Interviewer: The target is an acylphosphatase from the Terrabacteria group, a small enzyme that hydrolyses acyl phosphates, and the binder is a nanobody.

The target sequence is: MERLTAWVHGRVQGVGFRWWTRSRALELGLVGYASNQQDGRVLVVAEGPRDSLDALLAALRSGDTPGRVDLVVESHEAARGGMTGFDER

The starting nanobody is: QVQLQESGGGLVQPGGSLRLSCAASGFTFGRYVDSWVRQAPGEGREWVSSISWNGDYIYYADSVKGRFTIARDNVKNTLYLLMDSLKSDDTAVYYCARYELYPRFTRSWGQGTQVTVSS

Co-folded model of the target and the binder:
Amino acid sequence: MERLTAWVHGRVQGVGFRWWTRSRALELGLVGYASNQQDGRVLVVAEGPRDSLDALLAALRSGDTPGRVDLVVESHEAARGGMTGFDER
Amino acid sequence: QVQLQESGGGLVQPGGSLRLSCAASGFTFGRYVDSWVRQAPGEGREWVSSISWNGDYIYYADSVKGRFTIARDNVKNTLYLLMDSLKSDDTAVYYCARYELYPRFTRSWGQGTQVTVSS
């Protein structure tokens, strides 16, 4: 079980991106959240199996998202636990 | 891109069992994740279970742990969901999905199979 932190740059607020991300994460059984940031980015934090996290990251980079994703900057670490479900924040 | 076809749904009494199948056609060349996802009438989609491409990682929603078993037969290229101790809350259309990472991200869905648990 790992933790993905992804900073998503682009036209990603106000376009359904957090909802889309939550939908993909839930289909993969991931827990976490997608959060609008004051600087216009979206922060995505997800925990689960590495293969499922890799699938979510690939989805974020796929060109299939609402809006336009210009860059995703990611990091991985051990899961911290303590989250349930996947929230839009 | 693979094509997925679910089968095995039906009407069952509470406490009953069903086995769902998801036949995959086409090639998957790299890593992928298979999931079962269900949707009850008027509800959003709910993740049920996932299995990794090599079978080493298997994961279940809390609502189905101990009752459902995901399995995959790589020779037949078929995903299964064995459902035991069915409850009315399990009534839904069940979909299989495959998330392929290579050469490009691809998300494939089946058409769904109806499971109805009714006394």
């Amino acid at each position: 079980m790992e933790r993905l932190t992804a900073w998503v740059h682009g036209r990603v607020q106000g376009v359904g991106f957090r909802w889309w991300t939550r939908s993909r994460a839930l289909e993969l059984g991931l827990v976490g959240y997608a959060s609008n940031q004051q600087d216009g980015r979206v922060l995505v934090v997800a925990e689960g199996p590495r293969d499922s996290l890799d699938a979510l990251l690939a989805a974020l980079r796929s060109g299939d998202t609402p809006g336009r994703v210009d860059l995703v900057v990611e990091s991985h670490e051990a899961a911290r636990g303590g989250m349930t479900g996947f929230d839009e924040r | 891109q693979v094509q997925l076809q679910e089968s095995g749904g039906g009407l069952v009494q509470p406490g009953g069992s069903l086995r769902l199948s998801c036949a995959a056609s086409g090639f998957t060349f790299g890593r992928y994740v298979d999931s079962w996802v269900r949707q009850a009438p008027g509800e959003g989609r709910e993740w049920v279970s996932s299995i990794s491409w090599n079978g080493d990682y298997i994961y279940y929603a809390d609502s189905v742990k101990g009752r459902f078993t995901i399995a995959r037969d790589n020779v037949k290229n078929t995903l299964y969901l064995l459902m035991d101790s069915l409850k009315s809350d399990d009534t839904a259309v069940y979909y299989c999905a495959r998330y392929e990472l290579y050469p490009r991200f691809t998300r494939s869905w089946g058409q769904g199979t109806q499971v109805t648990v009714s006394s």

Where do they meet?

Designer: At a mostly helical site. One target helix presents R24, E27 and L28, and another presents D51, D54, A55, A58, A59 and S62, with G29 and P49 in adjoining loops. Numbering is sequential along each chain, with no antibody scheme. All structures and binding effects here are inferred by computation rather than observed.

Interviewer: Each round is compared with the incumbent, the best design so far. What does the nanobody change F105->G, in CDR3, do?

Designer: Predicted binding is greatly reduced. F105 lies against target A58, A59 and S62, and with glycine the nanobody has no reliable placement. Glycine removes the ring and loosens the backbone, and either could matter.

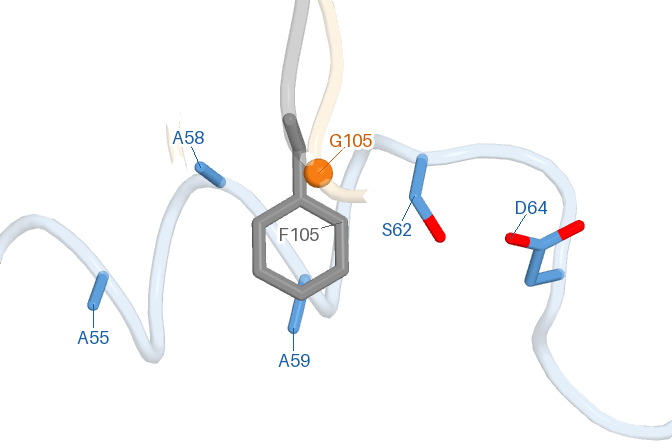
F105->G is shown near target A58, A59 and S62, with the old side chain in gray, the new residue in orange and target residues in blue. Here and below, any dashes link polar atoms that lie close in one sampled model; some don't hold up in repeat predictions, and the text doesn't count them.

Interviewer: What about S35->K in CDR1 with R107->Q in CDR3?

Designer: The pair is strongly disfavored by the calculation. Binder S35 hydrogen-bonds to the backbone of target E27, while R107 forms a salt bridge with its side chain. The variant yields no trustworthy complex, and this round cannot separate the changes.

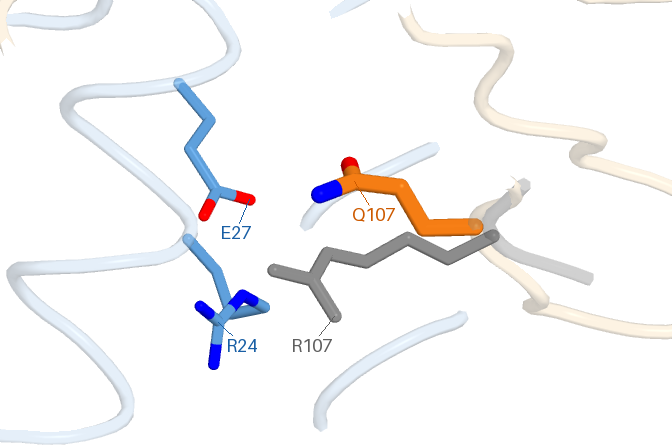
R107->Q is shown beside target R24 and E27, with the variant laid onto the incumbent's pose.

Interviewer: And R107->D alone?

Designer: It is predicted to bind far worse. R107 rests against target R24, despite their like charges, and pairs with E27. No dependable pose emerges with aspartate, plausibly because it turns attraction to E27 into repulsion.

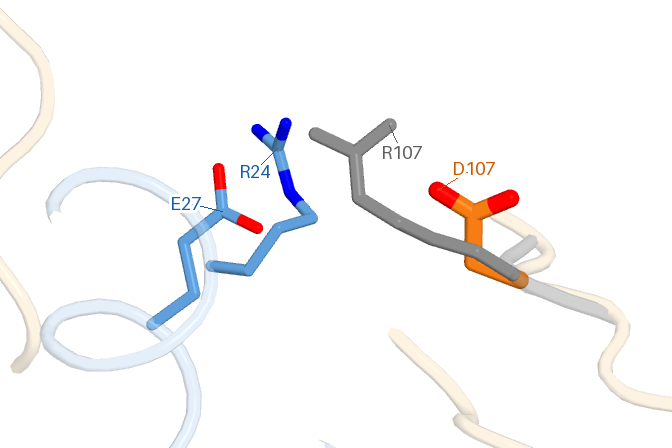
R107->D is shown with target R24 and E27.

Interviewer: How does F105->V fare?

Designer: It is predicted to diminish binding sharply, leaving the pose uncertain. Valine is hydrophobic but short and branched, so it probably cannot cover target A58, A59 and S62 as the ring does.

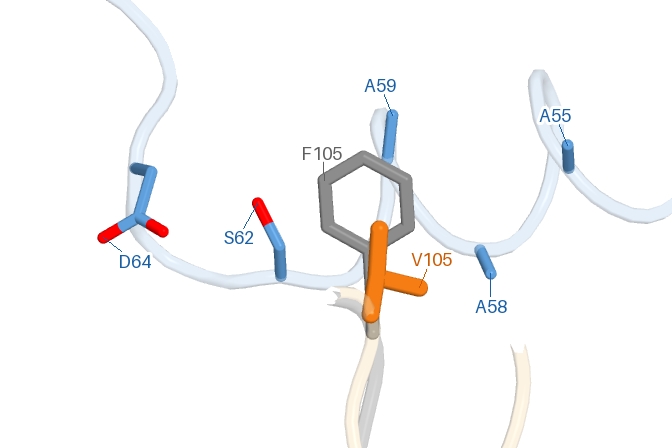
F105->V appears beside target A58, A59 and S62.

Interviewer: What about Y57->Q in CDR2 with L101->I in CDR3?

Designer: Predicted binding is improved, and both changes enter the incumbent. Y57 leaned on target P49, whereas Q57 lies against target D51 and hydrogen-bonds to its backbone. I101 keeps leucine's contacts with target D54 and A55. Elsewhere, binder S52 now meets D51, and binder Y99 reaches R24 and A55. The new hydrogen bond may help, but neither change can take the credit alone.

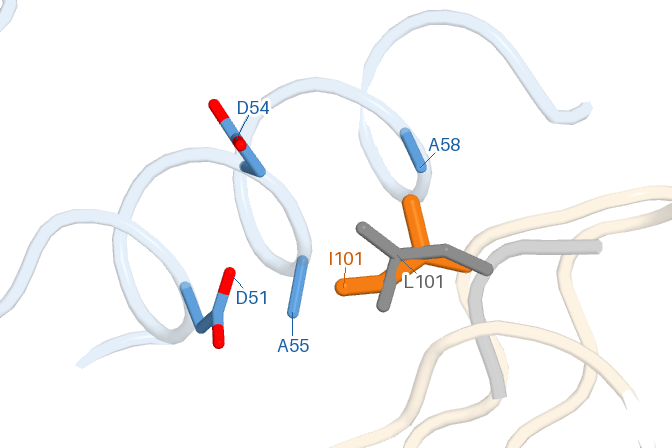
L101->I is shown among target D51, D54, A55 and A58.

Interviewer: And the binder's S52->W, in CDR2, with I101->Y?

Designer: That variant is predicted to bind much worse. Binder S52 sits against target D51, and I101 against D54 and A55. With the larger rings there is no convincing pose; crowding at either position is a possible cause.

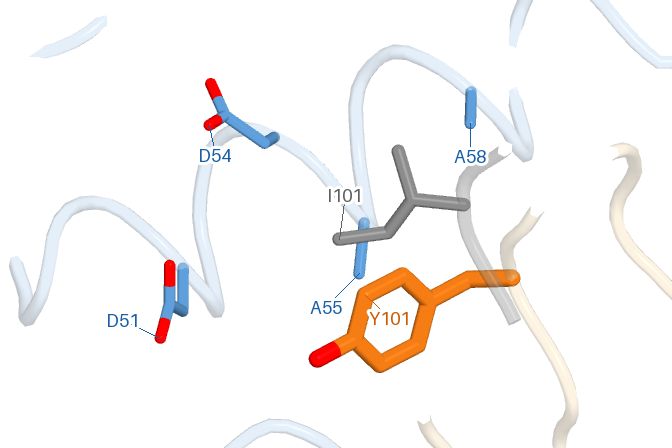
I101->Y appears with target D51, D54, A55 and A58.

Interviewer: What happens with V33->I in CDR1 and Q57->M?

Designer: Predicted binding is steeply reduced, and the placement becomes unreliable. Binder V33 touches target L28 and D51, where an extra carbon may not fit. Methionine also lacks the amide that Q57 offers the D51 backbone. Either change could be responsible.

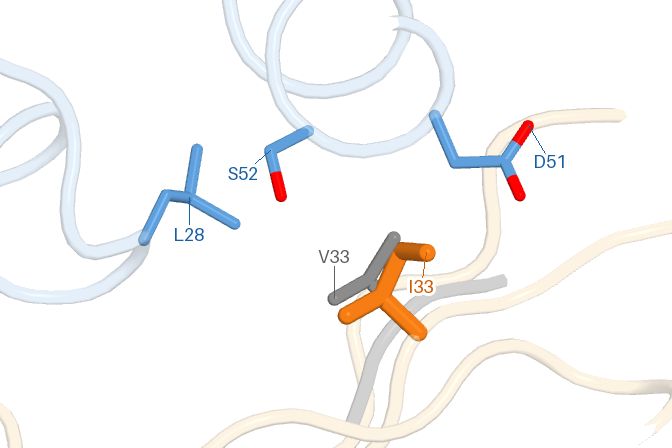
V33->I is shown near target L28, D51 and S52.

Interviewer: How about Y99->N with F105->S, both in CDR3?

Designer: The calculation heavily disfavors them. Y99 contacts target R24, E27, L28 and A55 and hydrogen-bonds to E27, while F105 covers the patch around A58. Small polar residues presumably cannot replace so much aromatic surface, though no credible complex emerges to show it.

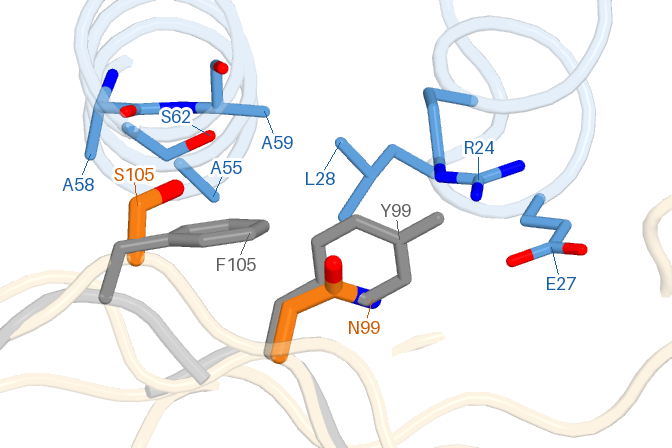
Y99->N and F105->S are laid onto the incumbent's pose, near target R24, E27, L28, A55, A58, A59 and S62.

Interviewer: What does R107->W do?

Designer: It is predicted to diminish binding. Tryptophan still touches target R24 and adds target W20, but gives up the salt bridge to E27. Binder Q57 gains P49, while binder V37 loses E27 and Y99 loses R24 and A55. The added packing apparently does not repay these losses.

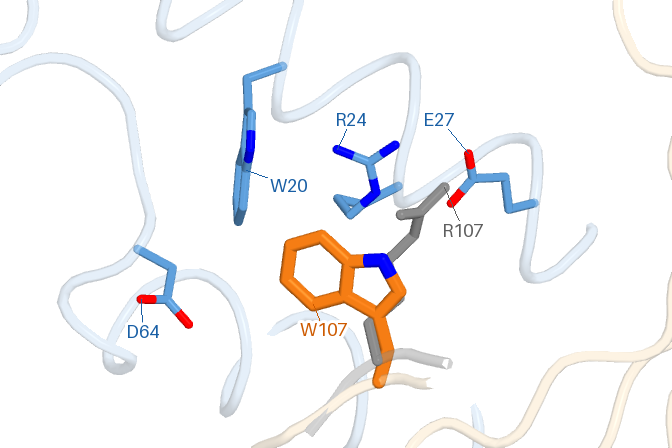
R107->W is shown with target W20, R24 and E27.

Interviewer: And F105->Y?

Designer: Predicted binding is essentially unchanged, so the incumbent keeps phenylalanine. Tyrosine covers the same target A58, A59 and S62. Binder Q57 gains P49 and Y99 loses R24 and A55, with little net effect. Set beside glycine and valine, this suggests that the aromatic ring is what matters.

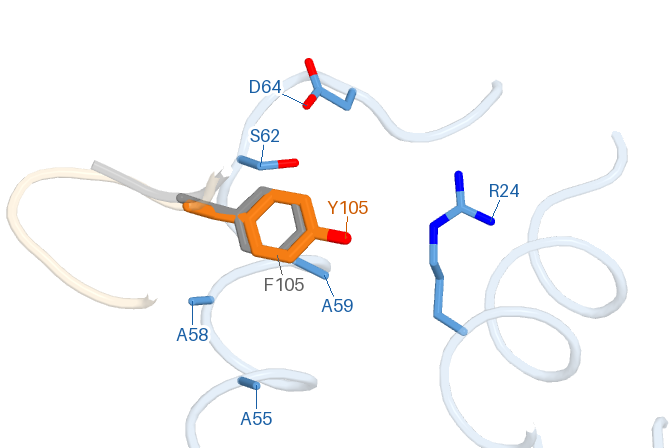
F105->Y appears beside target A58, A59 and S62.

Interviewer: What about V33->F with R107->Q?

Designer: The variant is predicted to bind far worse and has no settled pose. Phenylalanine may overfill valine's space by target L28 and D51, and glutamine lacks the charge to pair with E27. Their shares of the loss are unknown.

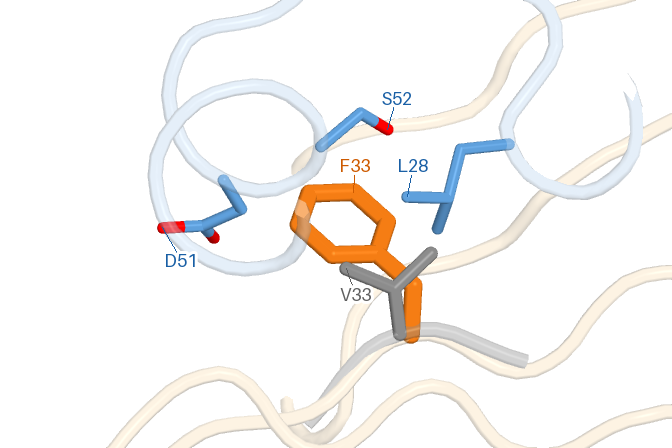
V33->F is overlaid on the incumbent's pose, near target L28, D51 and S52.

Interviewer: And Q57->N with R107->Q?

Designer: Predicted binding is reduced. The shorter N57 hydrogen-bonds to target D51, but without glutamine's backbone bond or packing. Q107 only grazes target R24 and E27, so the salt bridge is gone. Binder V37 also loses E27, and Y99 loses R24 and A55. Both changes may contribute.

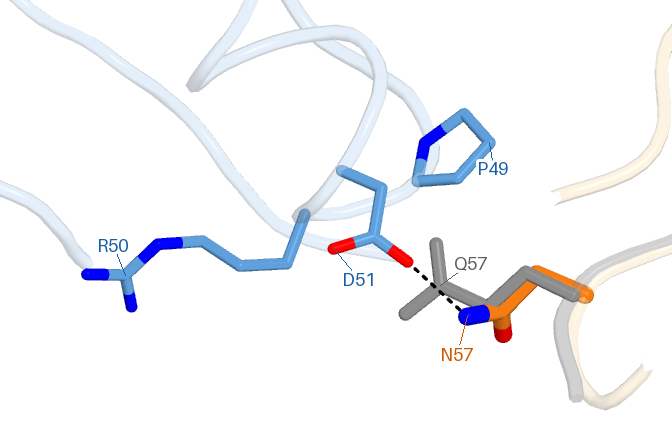
Q57->N is shown with target P49, R50 and D51.

Interviewer: How does I101->W fare?

Designer: It is disfavored by the calculation. Tryptophan keeps target D54 and A55 and extends to D51 and A58, and binder Y99 gains a hydrogen bond to R24. However, binder R31, in CDR1, loses its salt bridges to D51 and D54 and its packing on D54. The ring seems to displace a better partner for this acidic patch.

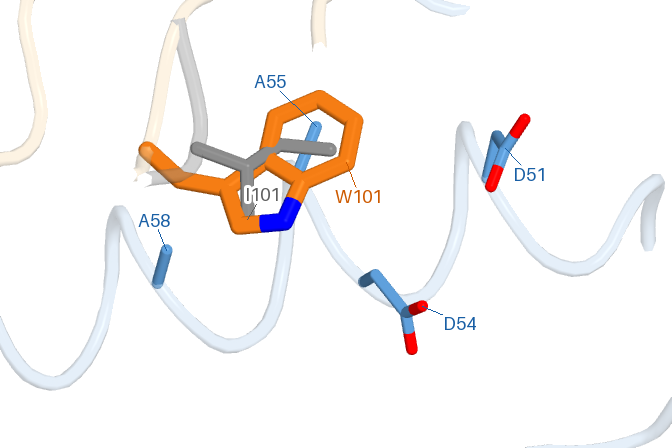
I101->W appears among target D51, D54, A55 and A58.

Interviewer: What about R107->N?

Designer: It is predicted to bind worse. Short, neutral asparagine scarcely reaches target R24 or E27. Binder S35 and V37 also lose their contacts with E27, and V33 parts from L28. Every replacement tried at 107 removes the positive charge, which points to the E27 salt bridge as arginine's likely contribution.

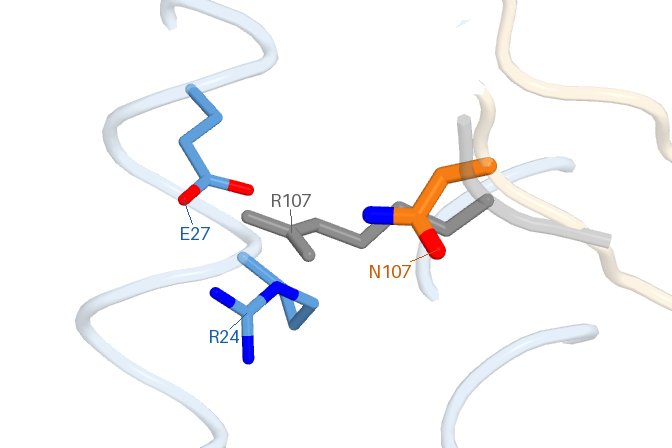
R107->N is shown beside target R24 and E27.

Interviewer: And S35->A?

Designer: Predicted binding is greatly reduced. Alanine lacks the hydroxyl that bonds to the backbone of target E27, and makes no lasting target contact. Binder V33 loses L28, V37 loses E27, and Q57 no longer packs against D51. That small hydroxyl may help hold the wider interface in register.

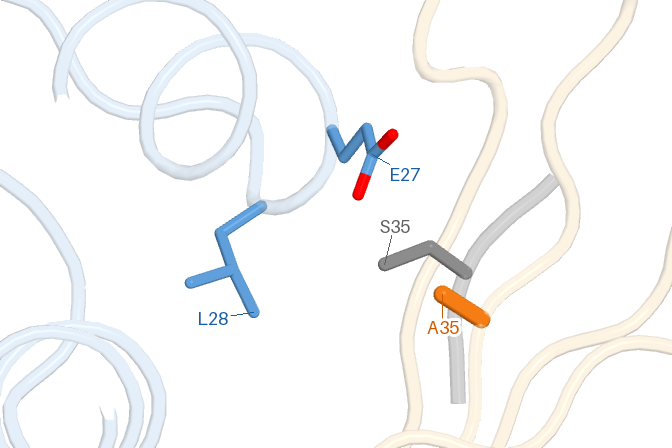
S35->A appears with target E27 and L28.

Interviewer: What does the binder's S52->N do?

Designer: It is predicted to boost binding and joins the incumbent. Serine simply rested against target D51; asparagine keeps that contact and adds a hydrogen bond. Binder W53 also gains a hydrogen bond to D51, and Q57 reaches target P49. A slightly longer hydrogen-bond donor seems to suit this aspartate.

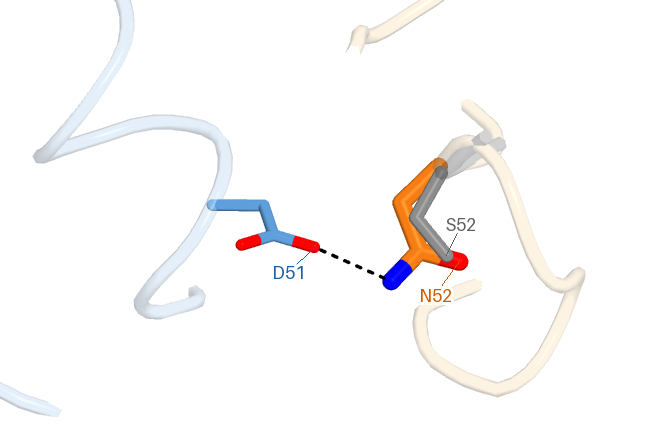
The binder's S52->N is shown with target D51.

Interviewer: And V33->W with R107->Q?

Designer: Together they are predicted to diminish binding severely, with no reliable pose. Tryptophan may crowd target L28 and D51, where valine fits, and glutamine cannot keep the salt bridge to E27. R107->Q retained a pose when paired with Q57->N, hinting that bulk at 33 adds harm, but that position is never changed alone.

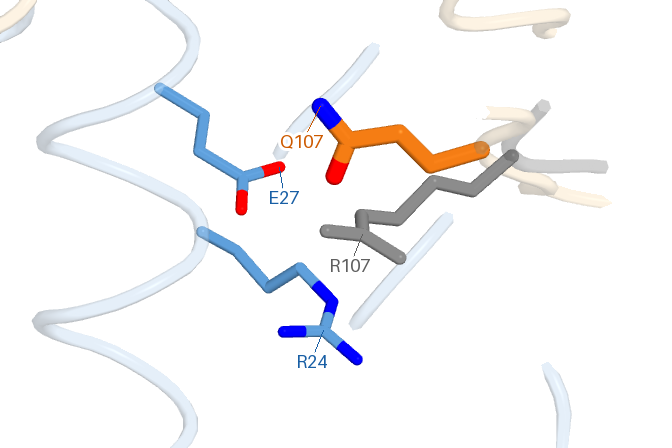
R107->Q is shown near target R24 and E27, with the variant superimposed on the incumbent's pose.

Interviewer: Which design comes out best overall?

Designer: The one carrying Y57->Q, L101->I and S52->N. It is predicted to bind far better than the start, and its interface is modelled with confidence.

Its sequence is: QVQLQESGGGLVQPGGSLRLSCAASGFTFGRYVDSWVRQAPGEGREWVSSINWNGDQIYYADSVKGRFTIARDNVKNTLYLLMDSLKSDDTAVYYCARYEIYPRFTRSWGQGTQVTVSS

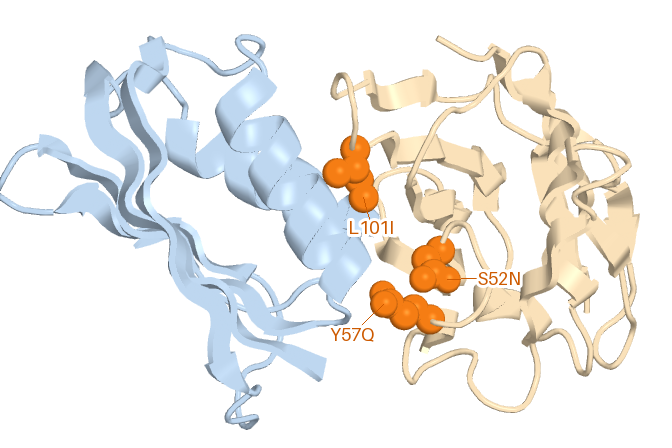
The whole final complex is shown with the target in pale blue, the binder in pale orange and the side chains that differ from the start as orange spheres.

Interviewer: So what does this target want from a binder?

Designer: The predictions favor polar partners for its acidic residues. Target E27 is best served by a serine at binder position 35, bonding to its backbone, and an arginine at 107, pairing with its charge. The nanobody's framework R45 and W109 also meet E27, and W47 lies on target L28 and G29, though no round tests them.

Around target D51 and D54, the calculation favors asparagine at binder position 52 and appears to reward keeping R31's salt bridges. Glutamine at 57 and isoleucine at 101 are favored as a pair. The small side chains of target A58, A59 and S62 suit an aromatic ring at binder position 105, either phenylalanine or tyrosine. Binder Y99 spans both helices, although its own contribution is not isolated.

The predictions argue against shrinking 105, removing the hydroxyl at 35, neutralizing or reversing the charge at 107, and placing tryptophan at 101. Larger residues at 33 and tryptophan at 52 also look unfavorable, but that evidence comes only from paired changes.